Designing a minibinder against TsaE

A phenylalanine on a loop beside a beta strand marks this site on TsaE, a tRNA threonylcarbamoyladenosine biosynthesis protein from Chloroflexota. Every structure and binding effect described here comes from computation, and none has been measured in a laboratory.

Target sequence: MHTSVTHPYAVETHSAAETQALGHQLGSLVQAGHIIALRGDLGAGKTTFTQGLAAGMGITARVTSPTFTLVNEYQGRGGLQLIHVDVYRLADTAPELDAATFGLEEILDSAGEPTSLSGQASGAVVVIEWADRVAGMLTDDHLAVNLEATGDSPDHRRIVLTAHGPHSAALLQALAQRVPSLRPQIG

Starting binder, 66 residues: MTLEEEAFAFLERELRAHPPDADQRMIAKKPAGDYIAFVRAEYTLDRRTGDASLEIESIPLRPRPR

Modelled complex:
């Protein structure tokens, strides 16, 4: 069967700045309802990528990995919001139960809906760091981004993007048109 | 002292040390013994006066699984 499978795309980045620039390109393309699921070990560049994505959305507020918060909401261009979720600190025994308790399912299900969070919301983009911890809660339509340290230098990354569902597939194709080094992964 | 009051005091202290530079909504976690406590918070900044306010709302406690 060779008709409906979305191929992964991959790119290598050679510095934190290049990883942030890839995030920036994605952030310039995201729309309400896009769910971005980040995977990778500690130090793999998830927060660097998220900072780029936020900048590409026009967010001028400081975006950091919080030490005590799990969810931060930021206002971007045109009323589009970024909901930044970091589930690293959830309990290992039942991270999806913890996430359900603070309302992650509602956040994911309502991201595409216009909301009046501050009176002028145009929906949200959700970025989840450590998404493997809550894999069973991810929506059918999401973009998975896997960041892996590779090669001989400390800032070298292989970044693999896999679209699940049609909205994420269109987003990934638009990104690939902007980033020539992002290419279909063979095999 | 209630879990809500402890969460408010903790979050207020953290936000005072690292104040947001814009209005911000957030969800924070605070351990509460054998329970996990979450609060939803809204930080509002009046740019004309520099005054800030913080409102919090508890999310119901859930026992940790054993």

In the starting model, the binder's first helix rests against that phenylalanine, target F68. The binder's first strand pairs with target L70, V71 and E73, while its second reaches a target helix carrying D98, T101 and F102. Each design makes one substitution in the current lead, initially this starting binder, and is compared with it.

1. What happens with K to P at position 29, in the binder's first strand? Prediction: Binding is expected to stay about the same, and the current lead is kept. The lysine only grazes target F68, L70, R89, A91 and D98, so there may be little to lose. The proline design has no reliable pose, leaving its contacts unknown.

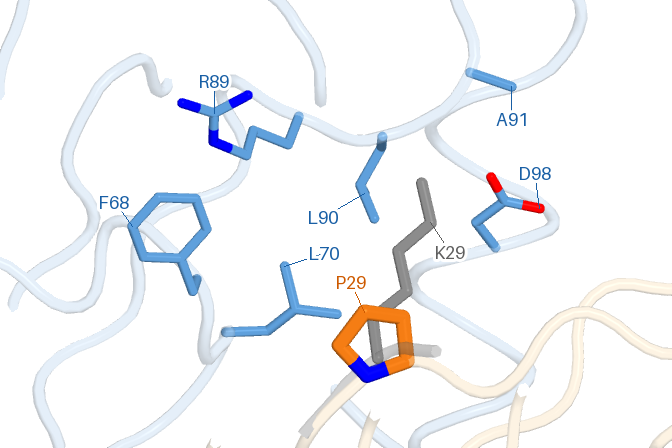
K to P at binder position 29 near target F68, L70, R89 and D98, with the old side chain gray, the new one orange and target residues blue. These views use one predicted model apiece and draw its polar contacts as dashes; the description keeps to bonds found in a majority of the models.

2. How does Q to M at position 24, earlier in that strand, fare? Prediction: It is expected to hurt and is set aside. The glutamine lies against target N72, whereas the methionine design cannot be placed with confidence. A polar side chain may suit this asparagine neighbor better than a nonpolar one.

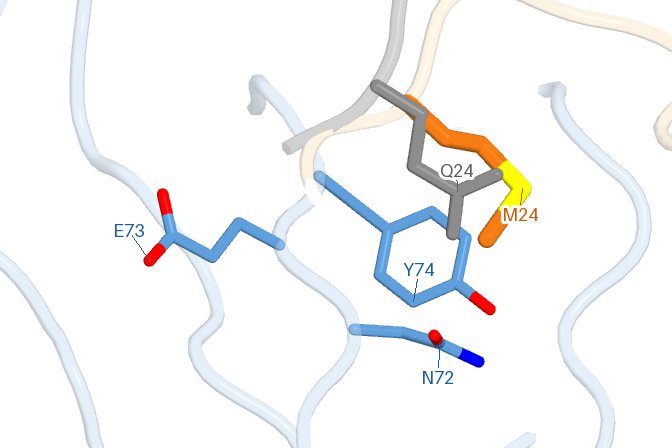
Q to M at binder position 24, with target N72, E73 and Y74.

3. What does F to H at position 38, in the second strand, do? Prediction: This design is predicted to bind worse and is dropped. The phenylalanine nestles among target L70, D98, T101 and F102. Histidine gives no dependable pose, but its smaller, more polar ring plausibly makes a poorer partner for the leucine and phenylalanine.

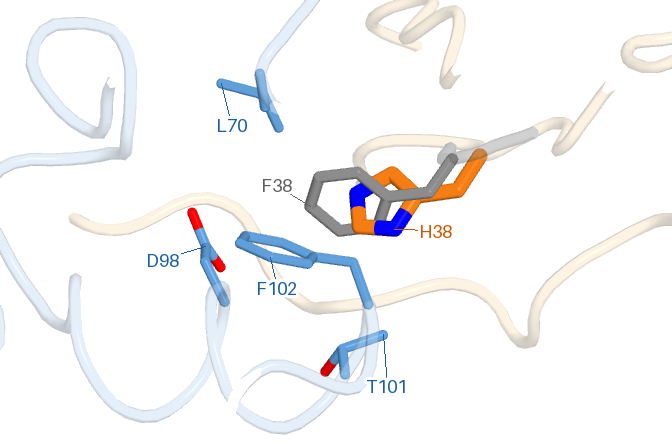
F to H at binder position 38, overlaid on the earlier pose, with target L70, D98, T101 and F102.

4. What about E to K at position 14, in the first helix? Prediction: The calculation disfavors it, so the glutamate stays. That glutamate leans on target F68, and the lysine design's placement is uncertain. Contact with an uncharged ring does not readily explain the cost of reversing the charge.

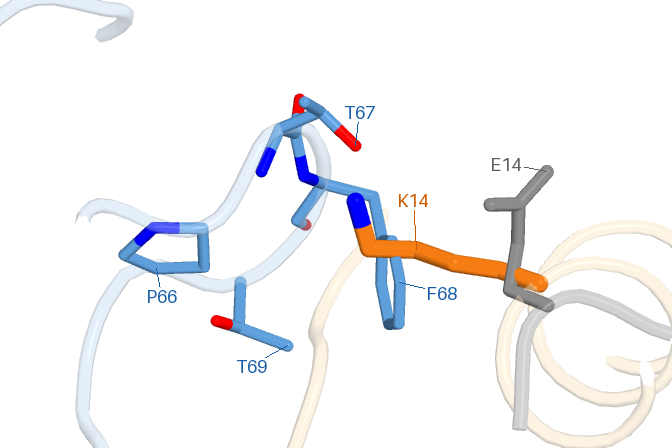
E to K at binder position 14, overlaid on the earlier pose, with target T67, F68 and T69.

5. What follows from P to A at position 65, in the binder's tail? Prediction: It is predicted to boost binding greatly, and this design becomes the current lead. The proline touches target L97, while the alanine makes no lasting contact. The gains lie elsewhere: binder A28 meets target F68, binder P60 meets target T101, and binder R40 hydrogen-bonds to the backbone of target F102. A more flexible tail may let the rest of the binder settle into place.

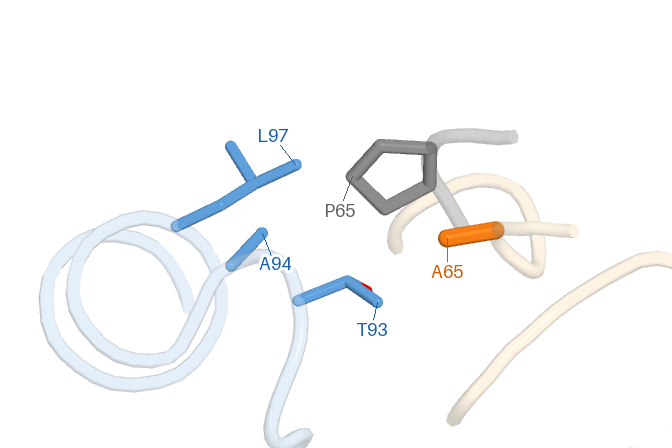
P to A at binder position 65, with target T93, A94 and L97.

6. How does A to P at position 28, in the first strand, turn out? Prediction: Much worse binding is predicted, and the alanine is retained. It fits against target F68 and T69; with proline, no trustworthy pose emerges. Proline lacks a backbone NH and restricts the chain, which could disturb the strand pairing at neighboring binder I27.

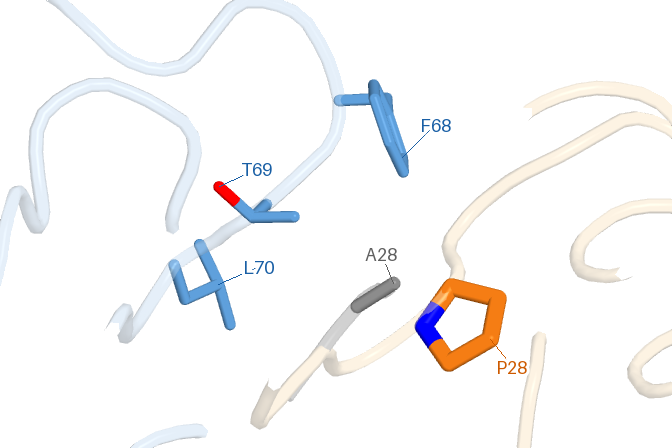
A to P at binder position 28, overlaid on the earlier pose, with target F68, T69 and L70.

7. What is the effect of F to Y at position 38? Prediction: It is expected to hurt badly and is not adopted. Tyrosine keeps the contact with target F102 but loses L70, D98 and T101. Binder Q24 picks up target Y74, while binder A28 leaves target T69 and binder P60 leaves target T101. The added hydroxyl seems to shift the binder's seating.

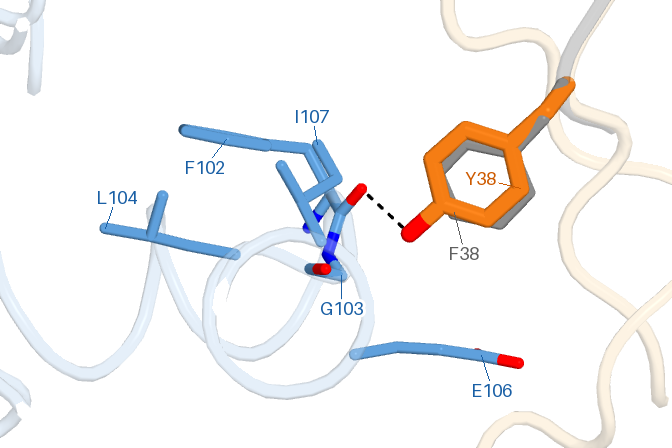
F to Y at binder position 38, with the old binder overlaid on the new pose, near target F102, G103 and L104.

8. And F to D at position 38? Prediction: The calculation strongly disfavors it, leaving the current lead in place. No convincing pose is found. Aspartate removes the ring that covers target L70 and F102 and would bring a negative charge near target D98, both likely penalties.

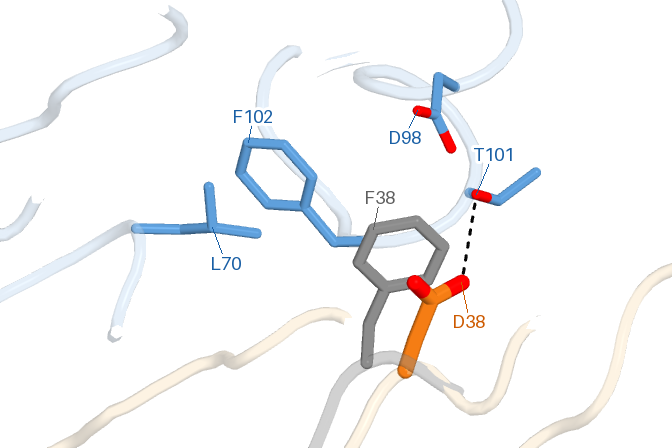
F to D at binder position 38, with target L70, D98, T101 and F102.

9. Where does E to H at position 14 lead? Prediction: Binding is predicted to diminish sharply, so the substitution is discarded. Histidine might in principle stack on target F68, where the glutamate rests, but the design has no reliable pose. Since lysine also does worse, the negative charge or the glutamate's support of the helix may matter.

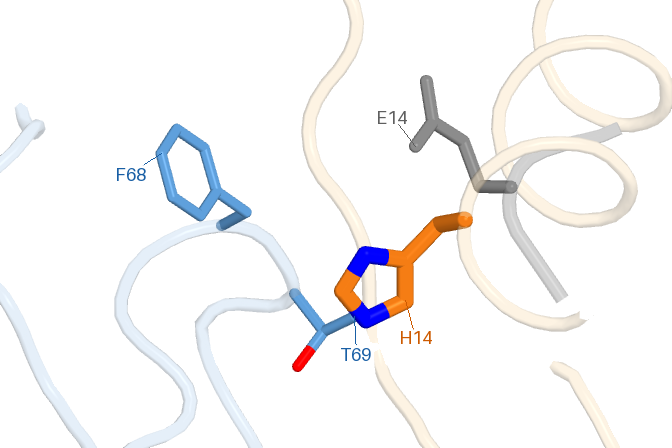
E to H at binder position 14, with target F68 and T69.

10. What comes of P to Y at position 19, in the loop after the first helix? Prediction: This design is predicted to bind far worse and is left behind. Either residue hydrogen-bonds through its backbone to target R62, though binder P60 now loses target T101. The local contacts do not explain the drop; proline may help hold the loop's shape.

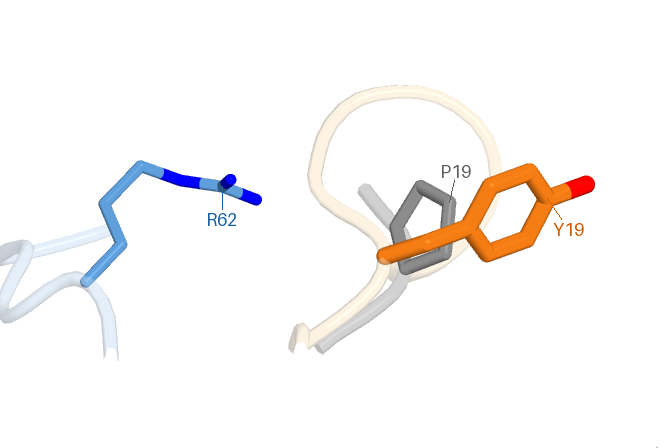
P to Y at binder position 19, with target R62.

11. How does Q to R at position 24 compare? Prediction: It is expected to help, and the design takes over as the current lead. The glutamine both touches and hydrogen-bonds to target N72, while arginine keeps only the packing, so the contacts do not account for the gain. Together with the methionine result, this suggests a preference for a long side chain with a polar tip.

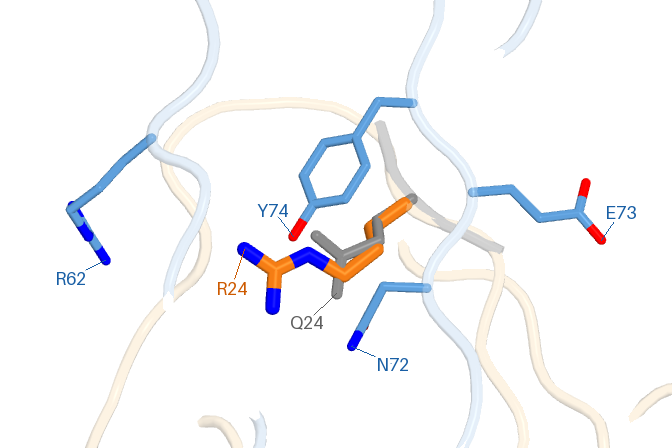
Q to R at binder position 24, with target R62, N72, E73 and Y74.

12. What does P to D at position 20, in the loop before the first strand, bring? Prediction: A large loss of binding is predicted, and the proline remains. It only brushes target R62. Aspartate could in principle pair with that arginine, yet the design cannot be positioned reliably. As at position 19, loop rigidity may be what counts.

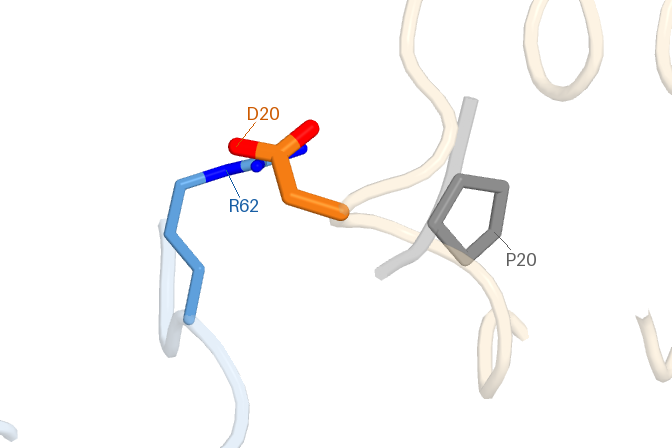
P to D at binder position 20, overlaid on the earlier pose, with target R62.

13. What does F to Y at position 38 do now that R24 is present? Prediction: It is again disfavored and is not kept. This time tyrosine preserves the packing on target L70, D98, T101 and F102 and adds a hydrogen bond to D98. Binder K29 gains a backbone hydrogen bond with target F68 but loses its salt bridge to target D98. The hydroxyl may compete with the lysine here, and in both settings the plain ring is preferred.

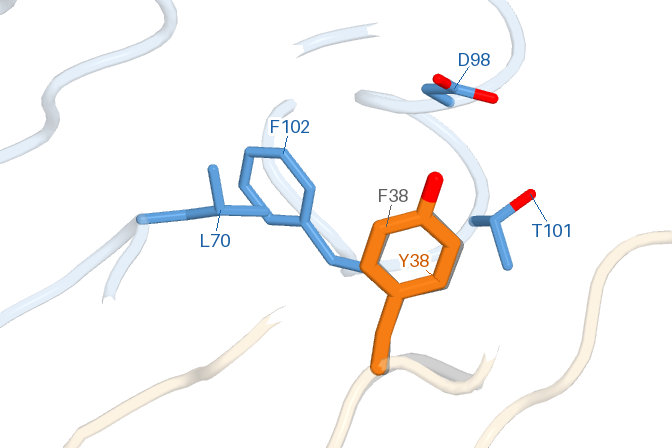
F to Y at binder position 38, with target L70, D98, T101 and F102.

14. What results from M to F at position 26, in the first strand? Prediction: The design is predicted to bind better and becomes the current lead. Methionine contacts target T69, and phenylalanine extends that contact to N72, although binder R62 slips off target T101. The broad, rigid ring probably covers this stretch of the target more fully.

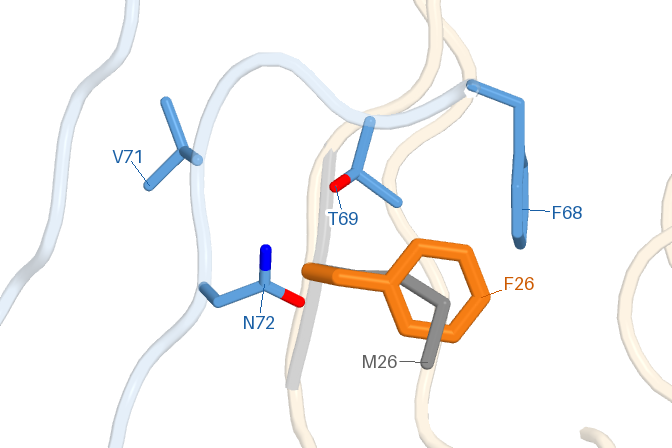
M to F at binder position 26, with target F68, T69, V71 and N72.

15. What about S to R at position 58, in the third strand? Prediction: It is expected to hurt considerably, so the serine stays. Neither residue holds a contact with the target, making the effect apparently indirect. Binder A28, K29 and I36 gain contacts with target T69, R89 and D98, respectively, while binder L11, P19 and D21 lose theirs with target F68, R62 and A61. The bulky, charged side chain may alter how the binder sits.

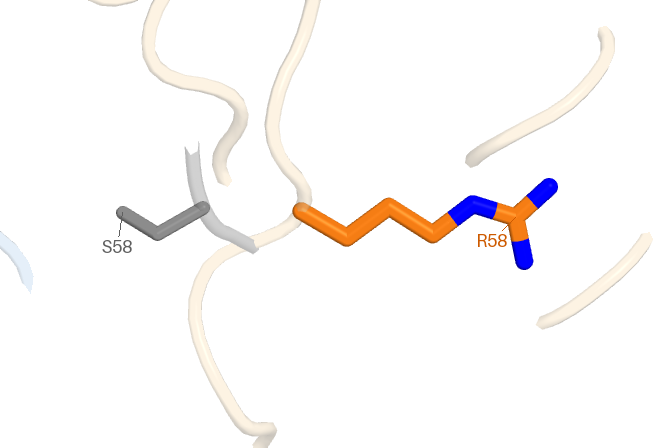
S to R at binder position 58, with no target residue close enough to be drawn.

16. How does R to L at position 40, in the second strand, fare? Prediction: It is predicted to diminish binding greatly and is not carried forward. Arginine hydrogen-bonds to the backbone of target F102, which a leucine side chain cannot do, and leucine finds no stable contact in its place. The bond from binder P19 to target R62 also disappears. The arginine likely anchors this edge of the interface.

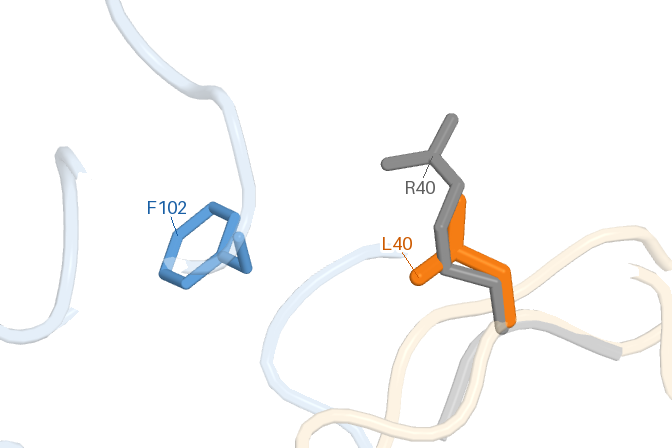
R to L at binder position 40, with target F102.

The best design overall is design 14, which combines P to A at position 65, Q to R at position 24 and M to F at position 26. It has a confidently modelled interface and is predicted to bind far better than the starting binder.

Final sequence: MTLEEEAFAFLERELRAHPPDADRRFIAKKPAGDYIAFVRAEYTLDRRTGDASLEIESIPLRPRAR

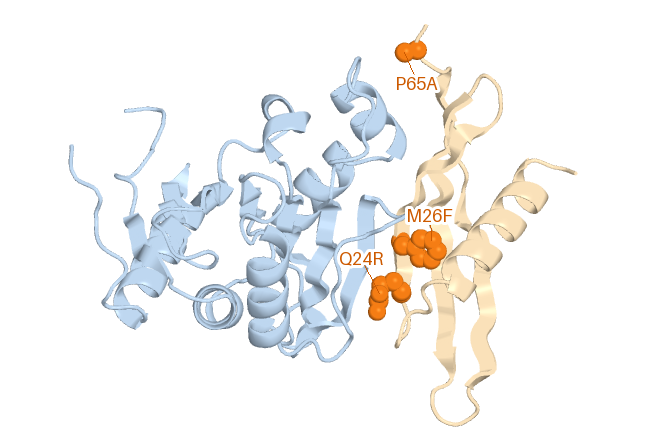
The whole final complex, with the target pale blue, the binder pale orange and the side chains that differ from the start as orange spheres.

What does this target want from a binder? The predictions favor a strand that pairs with the target's backbone through binder R25 and I27, carrying arginine at 24 against target N72 and Y74 and phenylalanine at 26 against T69 and N72. Binder L11, E14, L15 and A28 surround target F68. Binder position 38 does best with phenylalanine, whose nonpolar ring meets target L70 and F102. Polar contacts ring this core: binder R40 reaches the backbone of target F102, binder D21 pairs with target R62, binder R25 with target E73, and binder K29 and R62 with target D98.

The calculations also favor keeping the binder's prolines at 19 and 20 while replacing the one at 65 with alanine. They argue against polar or charged replacements at 38, lysine or histidine at 14, methionine at 24, proline at 28, leucine at 40 and arginine at 58.